Variants of an antibody Fv against HypA 1

The target is hydrogenase maturation factor HypA 1 from Bradyrhizobium diazoefficiens.

Target sequence: MHEMAICMGIIQIVEEKVRERSSSRVRSVCLELGTLSHAAPEAIRFCFAVAAMRTVAEGAALNIVELPGVAWCMSCSKSVEIARRGDCCPCCGSYQLQVTAGEQMRVKALEID

Starting Fv, numbered sequentially along each chain: VH: QVQLQESGPGLVKPSETLSLTCTVSGFSISIHTWHWVRQAPGKGLEWLGVILANGGPGYNTPFTSRLTISVDTSKNQFSLKLSSVTAADTAVYYCARDDDDGLDHWGQGTLVTVSS VL: EIVLTQSPDFQSVTPKEKVTITCRASQSIRDYLHWYQQKPDQSPKLLIKHASTSASGIPSRFSGSGSGTDFTLTINSLEAEDAATYYCQQDYYGPVTFGQGTKLEIK

This is the structural model for those sequences.
């Protein structure tokens, strides 16, 4: 389950952001997740709970904000939103799409004691 | 050449603690994730839990109060302790590696019998 | 918790025939479904990962399909060595869960 490795990286980022605060505890983590990423939201929730154990983020709430996939349609010459990899253009039905956004994830915010 | 081997007592008395160790060879335990799965005689597979190299454990719901999984990266081992055992805990216990896409390597399994 | 229900529980099959085993999830698990083979007195062996991808070293007669809630393991030409119990497993939701198993015997 590759989400375990991803969540270990998320925890490392969180620990780096709070390193200079002695006795700090993380209450929540806001994660932006592109809908076209290879990581699934529910698998991320499970793996985050495991990876956060015995860290400053133990028991922290995980808020996932899904961001839309965006692709350039070569037939329409414009950006369109898509829900899944392999979707066609919602405007013209073309499969000649180049994904331009929605493939990444980012720690957006932390809530600290 | 990844190999996993379970070790520990094959007989445990009721109310005592079952303790097993999985020794990993041919691969660093600091990479991927590591699982315990058991199988009662004649029954199906039951997931017990997982451990990450950073020491973060995850447990199946029925076991959260009795189960401890731990890792010792210096010995390339991870371990299971199950407290307050009963006859229902008699099973073959397997350790397994999660190569991010399922449990791709399993130990041979060790039978643990809970009996007076 | 995700319940995986396999069908059938047991099947006796003639060599060379096509065998189909199904796994139904209680809710969508996308393609986070893996298949294992367990021969008597042996450890489980990973056959199919992520619904349809063969694990390393698995004979081509084994294939998997499906997504969401309905998944299928197919053995296109059954061999005598395929007598075993087969399990599906999901890791989309925690806790990880297994199906109850499907036992195949050879006639």
């Amino acid at each position: 389950m590759h989400e375990m490795a991803i969540c270990m990286g998320i925890i490392q980022i969180v620990e780096e952001k709070v390193r200079e605060r002695s006795s700090s505890r993380v209450r929540s983590v806001c994660l932006e997740l592109g809908t076209l990423s290879h990581a699934a939201p529910e698998a991320i929730r499970f793996c985050f709970a495991v990876a956060a154990m015995r860290t400053v983020a133990e028991g922290a709430a995980l808020n996932i904000v899904e961001l839309p996939g965006v692709a350039w349609c070569m037939s329409c010459s414009k950006s369109v939103e898509i829900a899944r990899r392999g979707d066609c253009c919602p405007c013209c039905g073309s499969y000649q799409l180049q994904v331009t956004a929605g493939e990444q994830m980012r720690v957006k915010a932390l809530e600290i004691d | 050449q990844v190999q996993l081997q379970e070790s520990g007592p094959g007989l445990v008395k009721p109310s005592e603690t079952l303790s097993l160790t999985c020794t990993v060879s041919g691969f660093s335990i600091s990479i991927h994730t590591w699982h315990w799965v058991r199988q009662a005689p004649g029954k199906g597979l039951e997931w017990l839990g997982v451990i990450l190299a950073n020491g973060g454990p995850g447990y199946n719901t029925p076991f959260t109060s009795r189960l401890t999984i731990s890792v010792d990266t210096s010995k390339n081992q991870f371990s299971l302790k199950l407290s307050s055992v009963t006859a229902a805990d008699t099973a073959v216990y397997y350790c397994a590696r999660d190569d991010d896409d399922g449990l791709d390597h399993w130990g041979q399994g060790t039978l643990v019998t809970v009996s007076s | 918790e995700i319940v995986l229900t396999q069908s059938p529980d047991f099947q006796s099959v003639t060599p060379k025939e096509k065998v189909t085993i199904t796994c139904r999830a209680s809710q969508s698990i996308r393609d986070y479904l893996h298949w294992y083979q367990q021969k008597p007195d042996q450890s489980p062996k990973l056959l199919i990962k992520h619904a349809s991808t063969s694990a390393s070293g698995i004979p081509s007669r084994f294939s998997g399909s499906g997504s969401g809630t309905d998944f299928t393991l197919t053995i296109n030409s059954l061999e005598a060595e395929d007598a075993a119990t087969y399990y599906c497993q999901q890791d989309y939701y925690g806790p990880v869960t297994f199906g109850q198993g499907t036992k195949l015997e050879i006639k």

The effect of each change is inferred from modelling, so structures and outcomes alike are computed rather than measured.

The first step changes L to I at heavy-chain position 52, where the leucine rests against target M4, M8, V50 and A51. Compared with the starting design, predicted binding is about equivalent. Isoleucine keeps all of these partners except V50, and nearby contacts rearrange, so a similar hydrophobic side chain seems to serve much the same purpose. The starting design remains the running best.

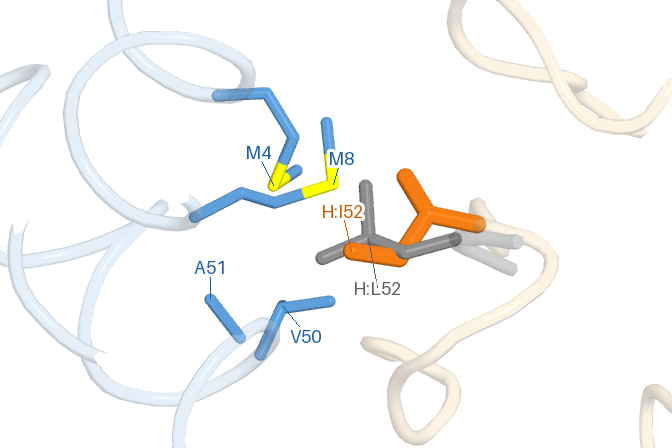
L to I at heavy-chain position 52, with the old side chain gray, the new one orange, and target M4, M8, V50 and A51 blue. Each close-up shows one of several predicted models, with close polar atoms joined by dashes; the text goes by what most predictions agree on, which may be fewer bonds.

The second step changes P to A at heavy-chain position 57, which lies against target M53. In this variant, predicted recognition of the target is improved over the running best. Alanine only grazes target V50 and M53, so added contact does not explain the gain. Removing the rigid proline may let the CDR-H2 loop settle more comfortably. The change is carried forward.

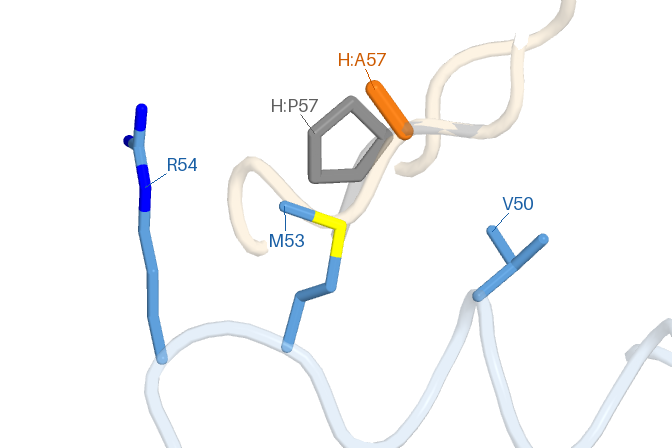
P to A at heavy-chain position 57, with target V50, M53 and R54.

The third step makes two heavy-chain changes, S to R at position 30 and N to S at position 54. S30 has no lasting contact, while N54 hydrogen-bonds to the backbone of target A51. When it comes to this pair, modelled binding gets worse. The arginine finds no partner, the serine brushes target M53 and R54, and the Fv shifts, losing contacts with target M4 and V50. Neither change can be blamed alone, and both are dropped.

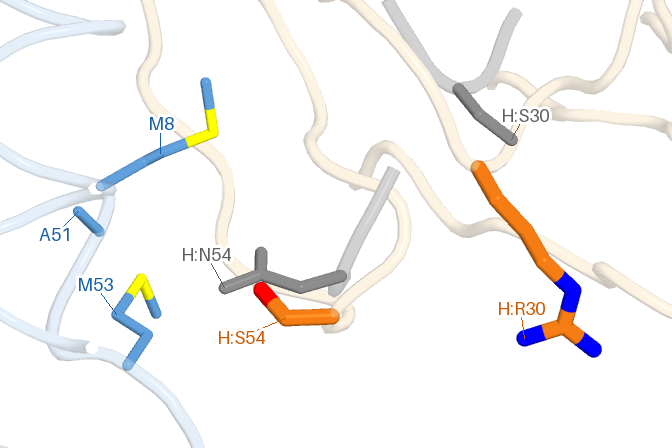
S to R at heavy-chain position 30 and N to S at 54, with target M8, A51 and M53.

The fourth step changes D to I at heavy-chain position 100 in CDR-H3. The aspartate lies against target M1 and H2 and forms backbone-to-backbone hydrogen bonds with both. Against the running best, the prediction is far worse. The Fv can no longer be placed reliably, perhaps because a branched, hydrophobic side chain is ill suited to the polar groups at the target's amino terminus. The aspartate stays.

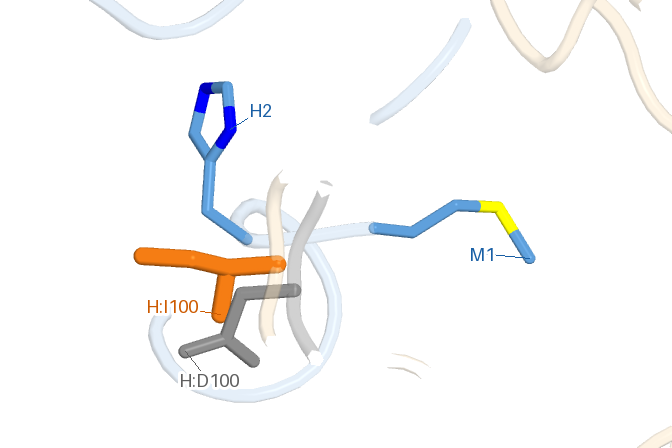
D to I at heavy-chain position 100, with target M1 and H2.

The fifth step changes G to W at heavy-chain position 56, which lightly touches target V50 and M53. In the tryptophan variant, predicted recognition is far poorer than in the running best. No dependable arrangement of the complex emerges. The loop probably needs the small size or backbone freedom of glycine, which is retained.

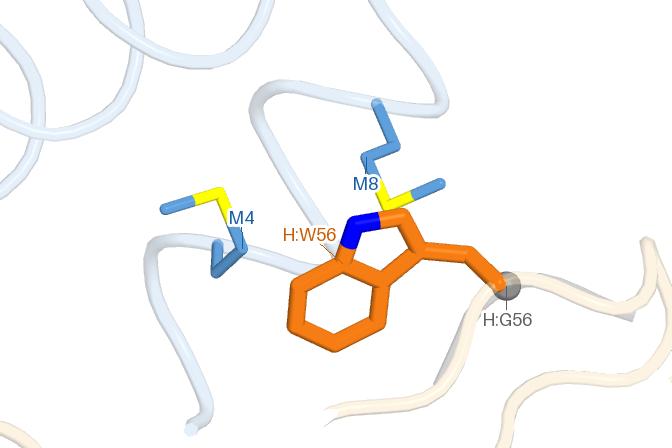
G to W at heavy-chain position 56, with target M4 and M8 and the old binder laid onto the new pose.

The sixth step takes N to S at heavy-chain position 54 by itself, replacing the residue that bonds to the backbone of target A51. With this change, expected binding stays about where it was. Serine makes no steady contact, so that hydrogen bond appears dispensable. The setback in the third step therefore probably involves the arginine, alone or in combination. The running best is unchanged.

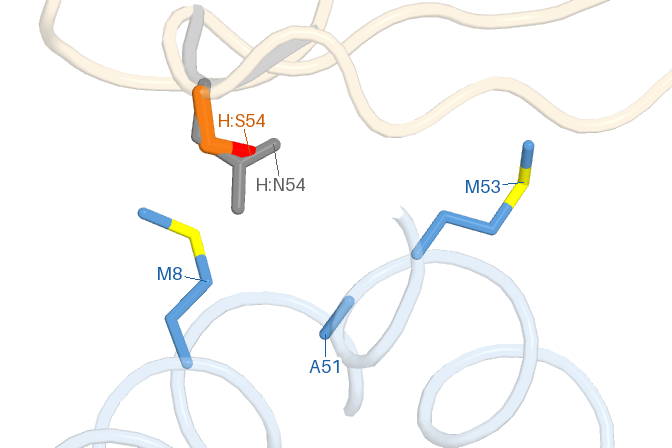
N to S at heavy-chain position 54, with target M8, A51 and M53.

The seventh step changes T to L at heavy-chain position 33 and H to T at heavy-chain position 35. T33 sits against target M4, and H35 has no regular partner on the target. Relative to the running best, the pair is predicted to be worse and is set aside. Leucine still meets M4 and the new threonine makes no steady contact, while CDR-H2 loses contacts with target M8, V50 and A51. Reshaping CDR-H1 may disturb the neighbouring loop.

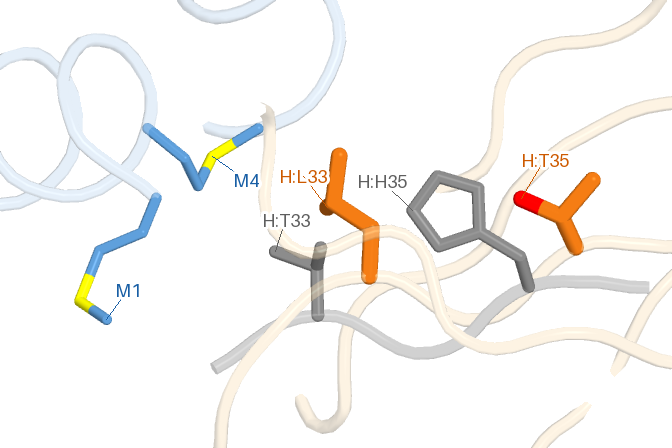
T to L at heavy-chain position 33 and H to T at 35, with target M1 and M4.

The eighth step changes G to E at heavy-chain position 55 and A to V at heavy-chain position 57. The glycine skims target R54, and the alanine skims target V50 and M53. In this variant, computed recognition is poorer than in the running best. Glutamate forms a salt bridge with R54 and valine stays in light contact, but heavy-chain W47 leaves target F46 and heavy-chain D100 loses its backbone bond to target M1. The salt bridge apparently does not repay the losses, and neither change is kept.

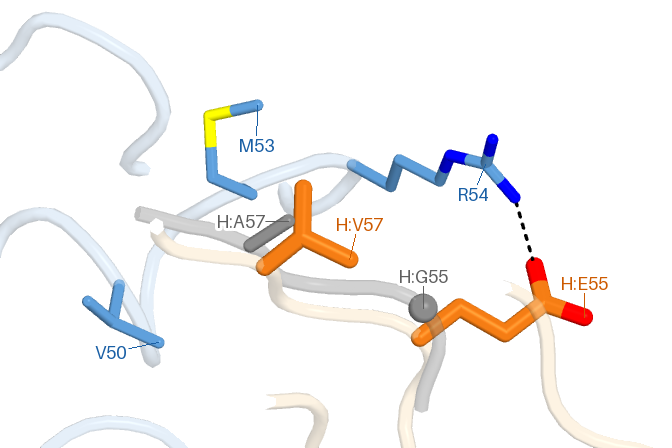
G to E at heavy-chain position 55 and A to V at 57, with target V50, M53 and R54.

The ninth step changes Y to T at light-chain position 93, where the tyrosine leans on target E42. Here, modelled binding gets slightly better. Threonine makes only glancing contact with target E42 and F46, but light-chain Y92 gains a hydrogen bond to E42. The smaller residue may give its neighbour room to reach the glutamate. This variant becomes the running best.

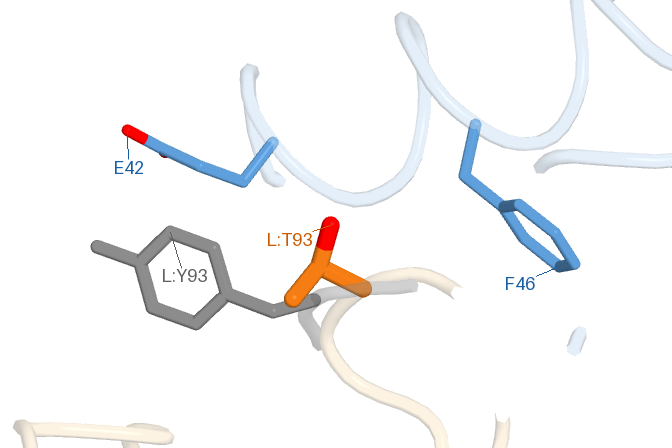
Y to T at light-chain position 93, with target E42 and F46.

The tenth step combines D to I at heavy-chain position 100 with R to L at light-chain position 30. The aspartate contacts target M1 and H2, with a backbone bond to M1, and the arginine rests on target A40. Set against the running best, predicted binding is far worse. The complex is too uncertain for its contacts to be read. Isoleucine alone could account for this, as the fourth step shows, so the leucine's effect is unknown. Both are discarded.

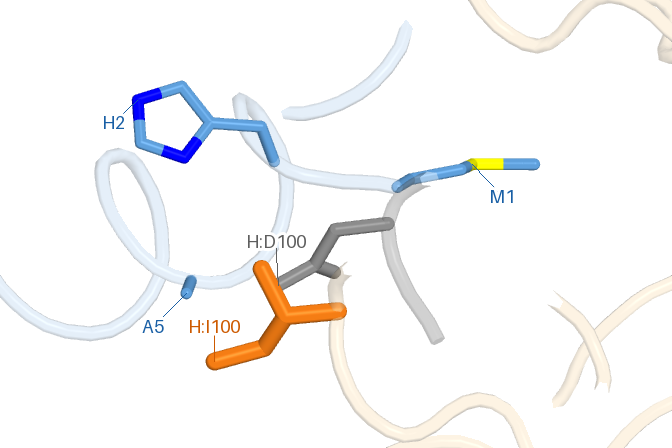
D to I at heavy-chain position 100, with target M1, H2 and A5.

The eleventh step applies N to S at heavy-chain position 54 to the current running best, where the asparagine still bonds to the backbone of target A51. In the serine variant, predicted recognition is roughly equal to that of the running best. Serine just reaches target R54. Heavy-chain V50 gains contact with target F46 while hydrogen bonds to target R54 and E42 disappear, a trade that may even out. The change is not adopted.

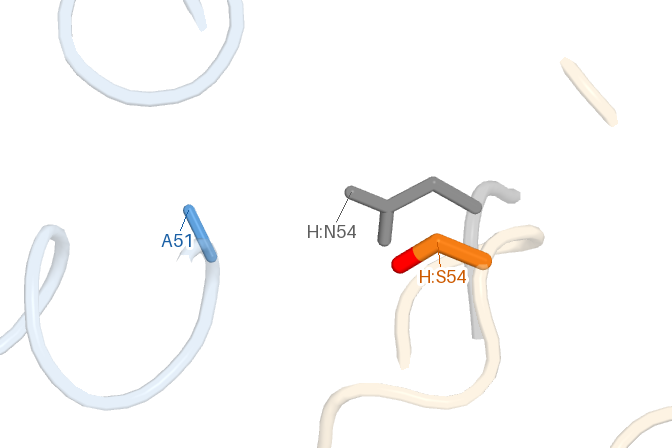
N to S at heavy-chain position 54, with target A51.

The twelfth step changes A to L at heavy-chain position 57 and Y to R at light-chain position 92. The alanine grazes target V50 and M53, whereas the tyrosine covers target A40 and E42, hydrogen-bonds to E42 and makes a backbone bond with target A43. As for this combination, expected binding gets far worse, with no trustworthy placement of the Fv. Loss of the aromatic surface or crowding in CDR-H2 could be responsible. Neither change is carried forward.

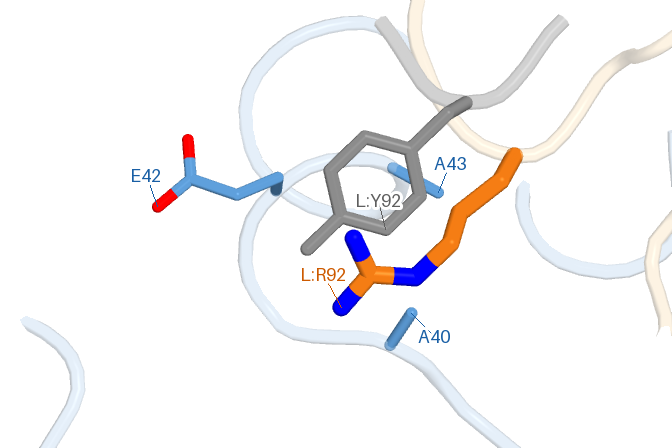
Y to R at light-chain position 92, with target A40, E42 and A43.

The thirteenth step changes P to L at light-chain position 95, where proline makes no sustained contact with the target. Compared with the running best, the prediction is better. Leucine reaches target F46, and heavy-chain V50 closes onto the same ring. Enclosing this helical phenylalanine between two aliphatic side chains probably outweighs the contacts lost at target A40, E42 and R54. The leucine joins the running best.

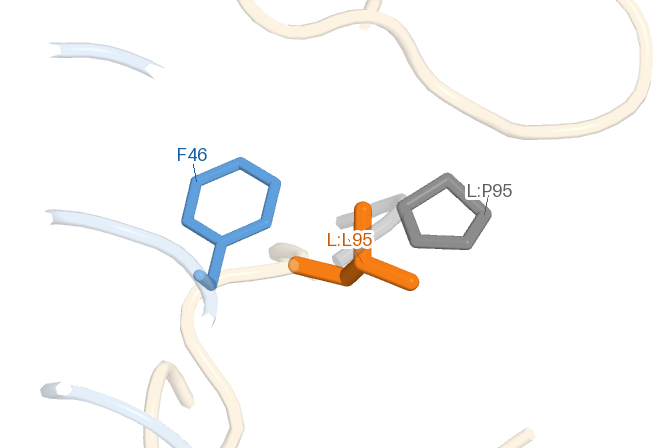
P to L at light-chain position 95, with target F46.

The fourteenth step changes D to Q at heavy-chain position 100 and Y to H at light-chain position 32. The aspartate touches target H2 and pairs its backbone with M1 and H2. The tyrosine lies on target E3 and A40 and hydrogen-bonds to E3 and the backbones of H38 and A40. In this variant, modelled recognition is about equal to that of the running best. Glutamine keeps the aspartate's contacts and adds target A5, while histidine keeps the bonds to E3 and H38. Preserving these hydrogen bonds may matter more than a negative charge at position 100. The running best stands.

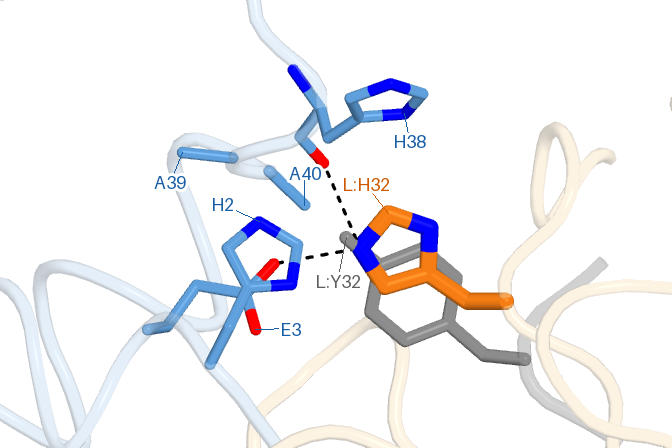
Y to H at light-chain position 32, with target H2, E3, H38, A39 and A40.

The fifteenth step changes V to H at heavy-chain position 50 and G to K at heavy-chain position 56. The valine presses on target F46, and the glycine brushes target V50 and M53. When it comes to these changes, predicted binding gets far worse. The Fv adopts a different pose, with the histidine unengaged and the lysine in a salt bridge with target E103. Polarity beside F46 or a side chain at position 56 may spoil the original fit, and both changes are dropped.

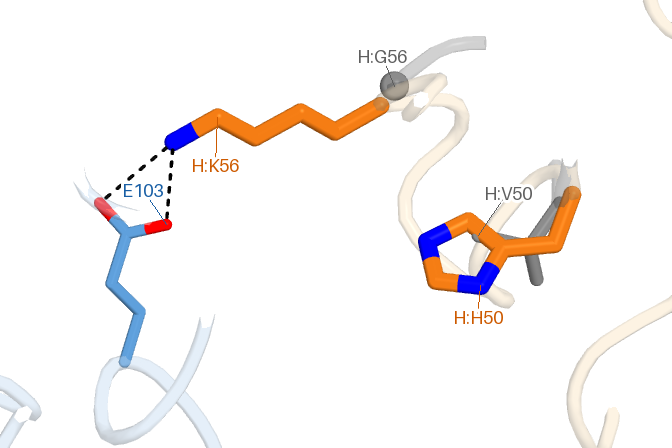
V to H at heavy-chain position 50 and G to K at 56, with target E103 and the old binder laid onto the new pose.

The sixteenth step changes T to Y at heavy-chain position 33 and G to D at heavy-chain position 55. The threonine contacts target M4, and the glycine skims target R54. Against the running best, the computed result is far worse, and the Fv has no well-defined position. A large ring may not fit beside M4, or the loop may need its glycine, but the two effects cannot be separated. The pair is set aside.

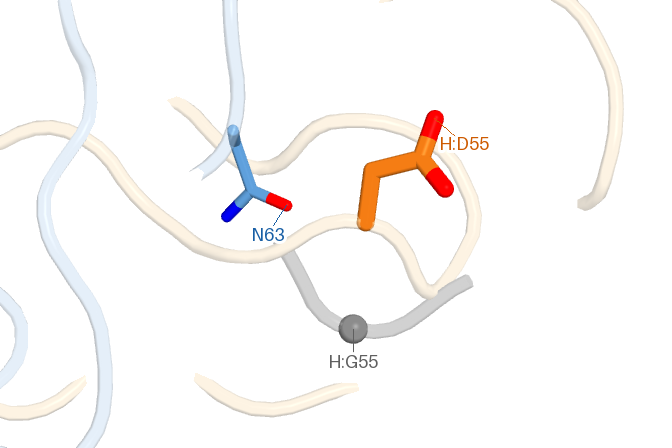
G to D at heavy-chain position 55, with target N63 and the old binder laid onto the new pose.

The seventeenth step makes D to I at heavy-chain position 100 in the current running best, where aspartate touches target H2 and forms backbone bonds with M1 and H2. In the isoleucine variant, predicted recognition is poorer than in the running best. Isoleucine keeps these contacts, while elsewhere a bond to target A43 is gained and one to A51 is lost. The contacts do not clearly explain the decline, though it fits a preference for a polar side chain. Aspartate is retained.

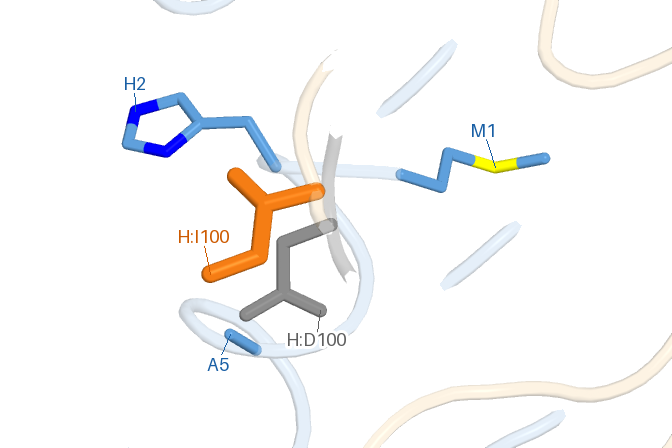
D to I at heavy-chain position 100, beside target M1, H2 and A5.

The eighteenth step pairs G to W at heavy-chain position 56 with T to G at light-chain position 93. G56 lightly meets target V50 and M53, and T93 rests on target E42. With this pair, expected binding gets far worse, and no reliable complex is obtained. The fifth step suggests that tryptophan is enough to cause this, so little can be said about glycine at position 93. Neither is kept.

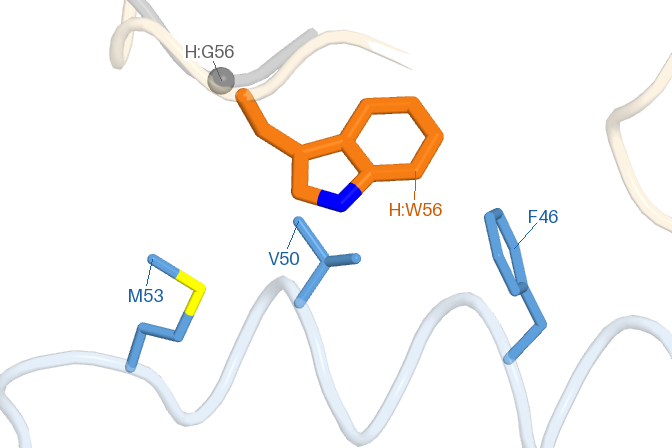
G to W at heavy-chain position 56, with target F46, V50 and M53 and the old binder laid onto the new pose.

The nineteenth step changes T to S at heavy-chain position 33 and N to S at heavy-chain position 54. The threonine sits against target M4, and the asparagine bonds to the backbone of target A51. Relative to the running best, predicted binding is better, and both changes are kept. S33 only grazes M4 and S54 only grazes target R54, but heavy-chain V50 now reaches M4 as well as F46. A smaller residue at position 33 may let the methionine settle closer to the valine. The change at 54 is about neutral alone in earlier designs, but the change at 33 is never isolated, so the credit belongs to the pair.

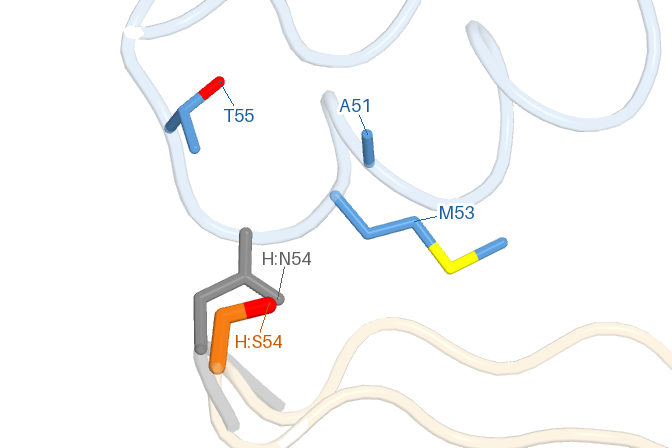
N to S at heavy-chain position 54, with target A51, M53 and T55.

This variant is the best overall, with a confidently modelled interface and predicted binding far better than that of the starting design. It carries heavy-chain S33, S54 and A57 together with light-chain T93 and L95.

Final Fv: VH: QVQLQESGPGLVKPSETLSLTCTVSGFSISIHSWHWVRQAPGKGLEWLGVILASGGAGYNTPFTSRLTISVDTSKNQFSLKLSSVTAADTAVYYCARDDDDGLDHWGQGTLVTVSS VL: EIVLTQSPDFQSVTPKEKVTITCRASQSIRDYLHWYQQKPDQSPKLLIKHASTSASGIPSRFSGSGSGTDFTLTINSLEAEDAATYYCQQDYTGLVTFGQGTKLEIK

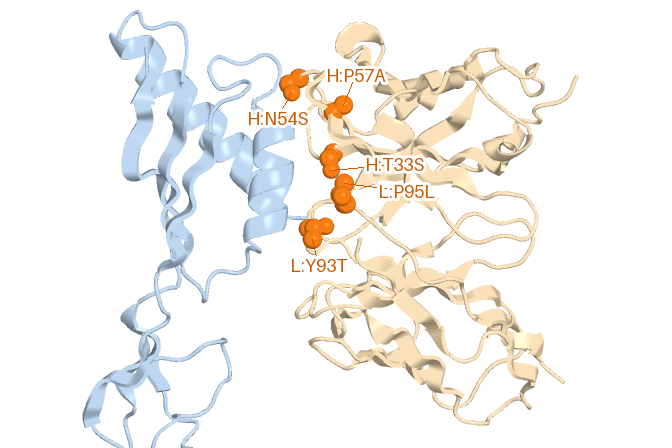
The whole final complex, with the target pale blue, the binder pale orange and the side chains that differ from the start as orange spheres.

The predictions favor a binder that covers the target's helical residues M4, M8, F46, V50 and A51 with medium-sized aliphatic side chains. Heavy-chain V50 and L52 and light-chain L95 supply these, and isoleucine serves about equally at heavy-chain position 52. Target M1, H2 and E3 call for hydrogen-bonding partners, namely heavy-chain D98 and D100 and light-chain Y32, with glutamine and histidine tolerated together at the latter two. Light-chain D91 and Y92 complete the surface against target M1 and A40.

Around these contacts, the predictions favor small residues: serines together at heavy-chain positions 33 and 54, glycines at 55 and 56, alanine at 57, and threonine at light-chain position 93. The clearest things to avoid are isoleucine at heavy-chain position 100 and tryptophan at heavy-chain position 56. Paired changes also argue, less directly, against bulk at heavy-chain positions 33 and 57, histidine at heavy-chain position 50, arginine at light-chain position 92, and charged replacements for the two glycines, even when they form a salt bridge.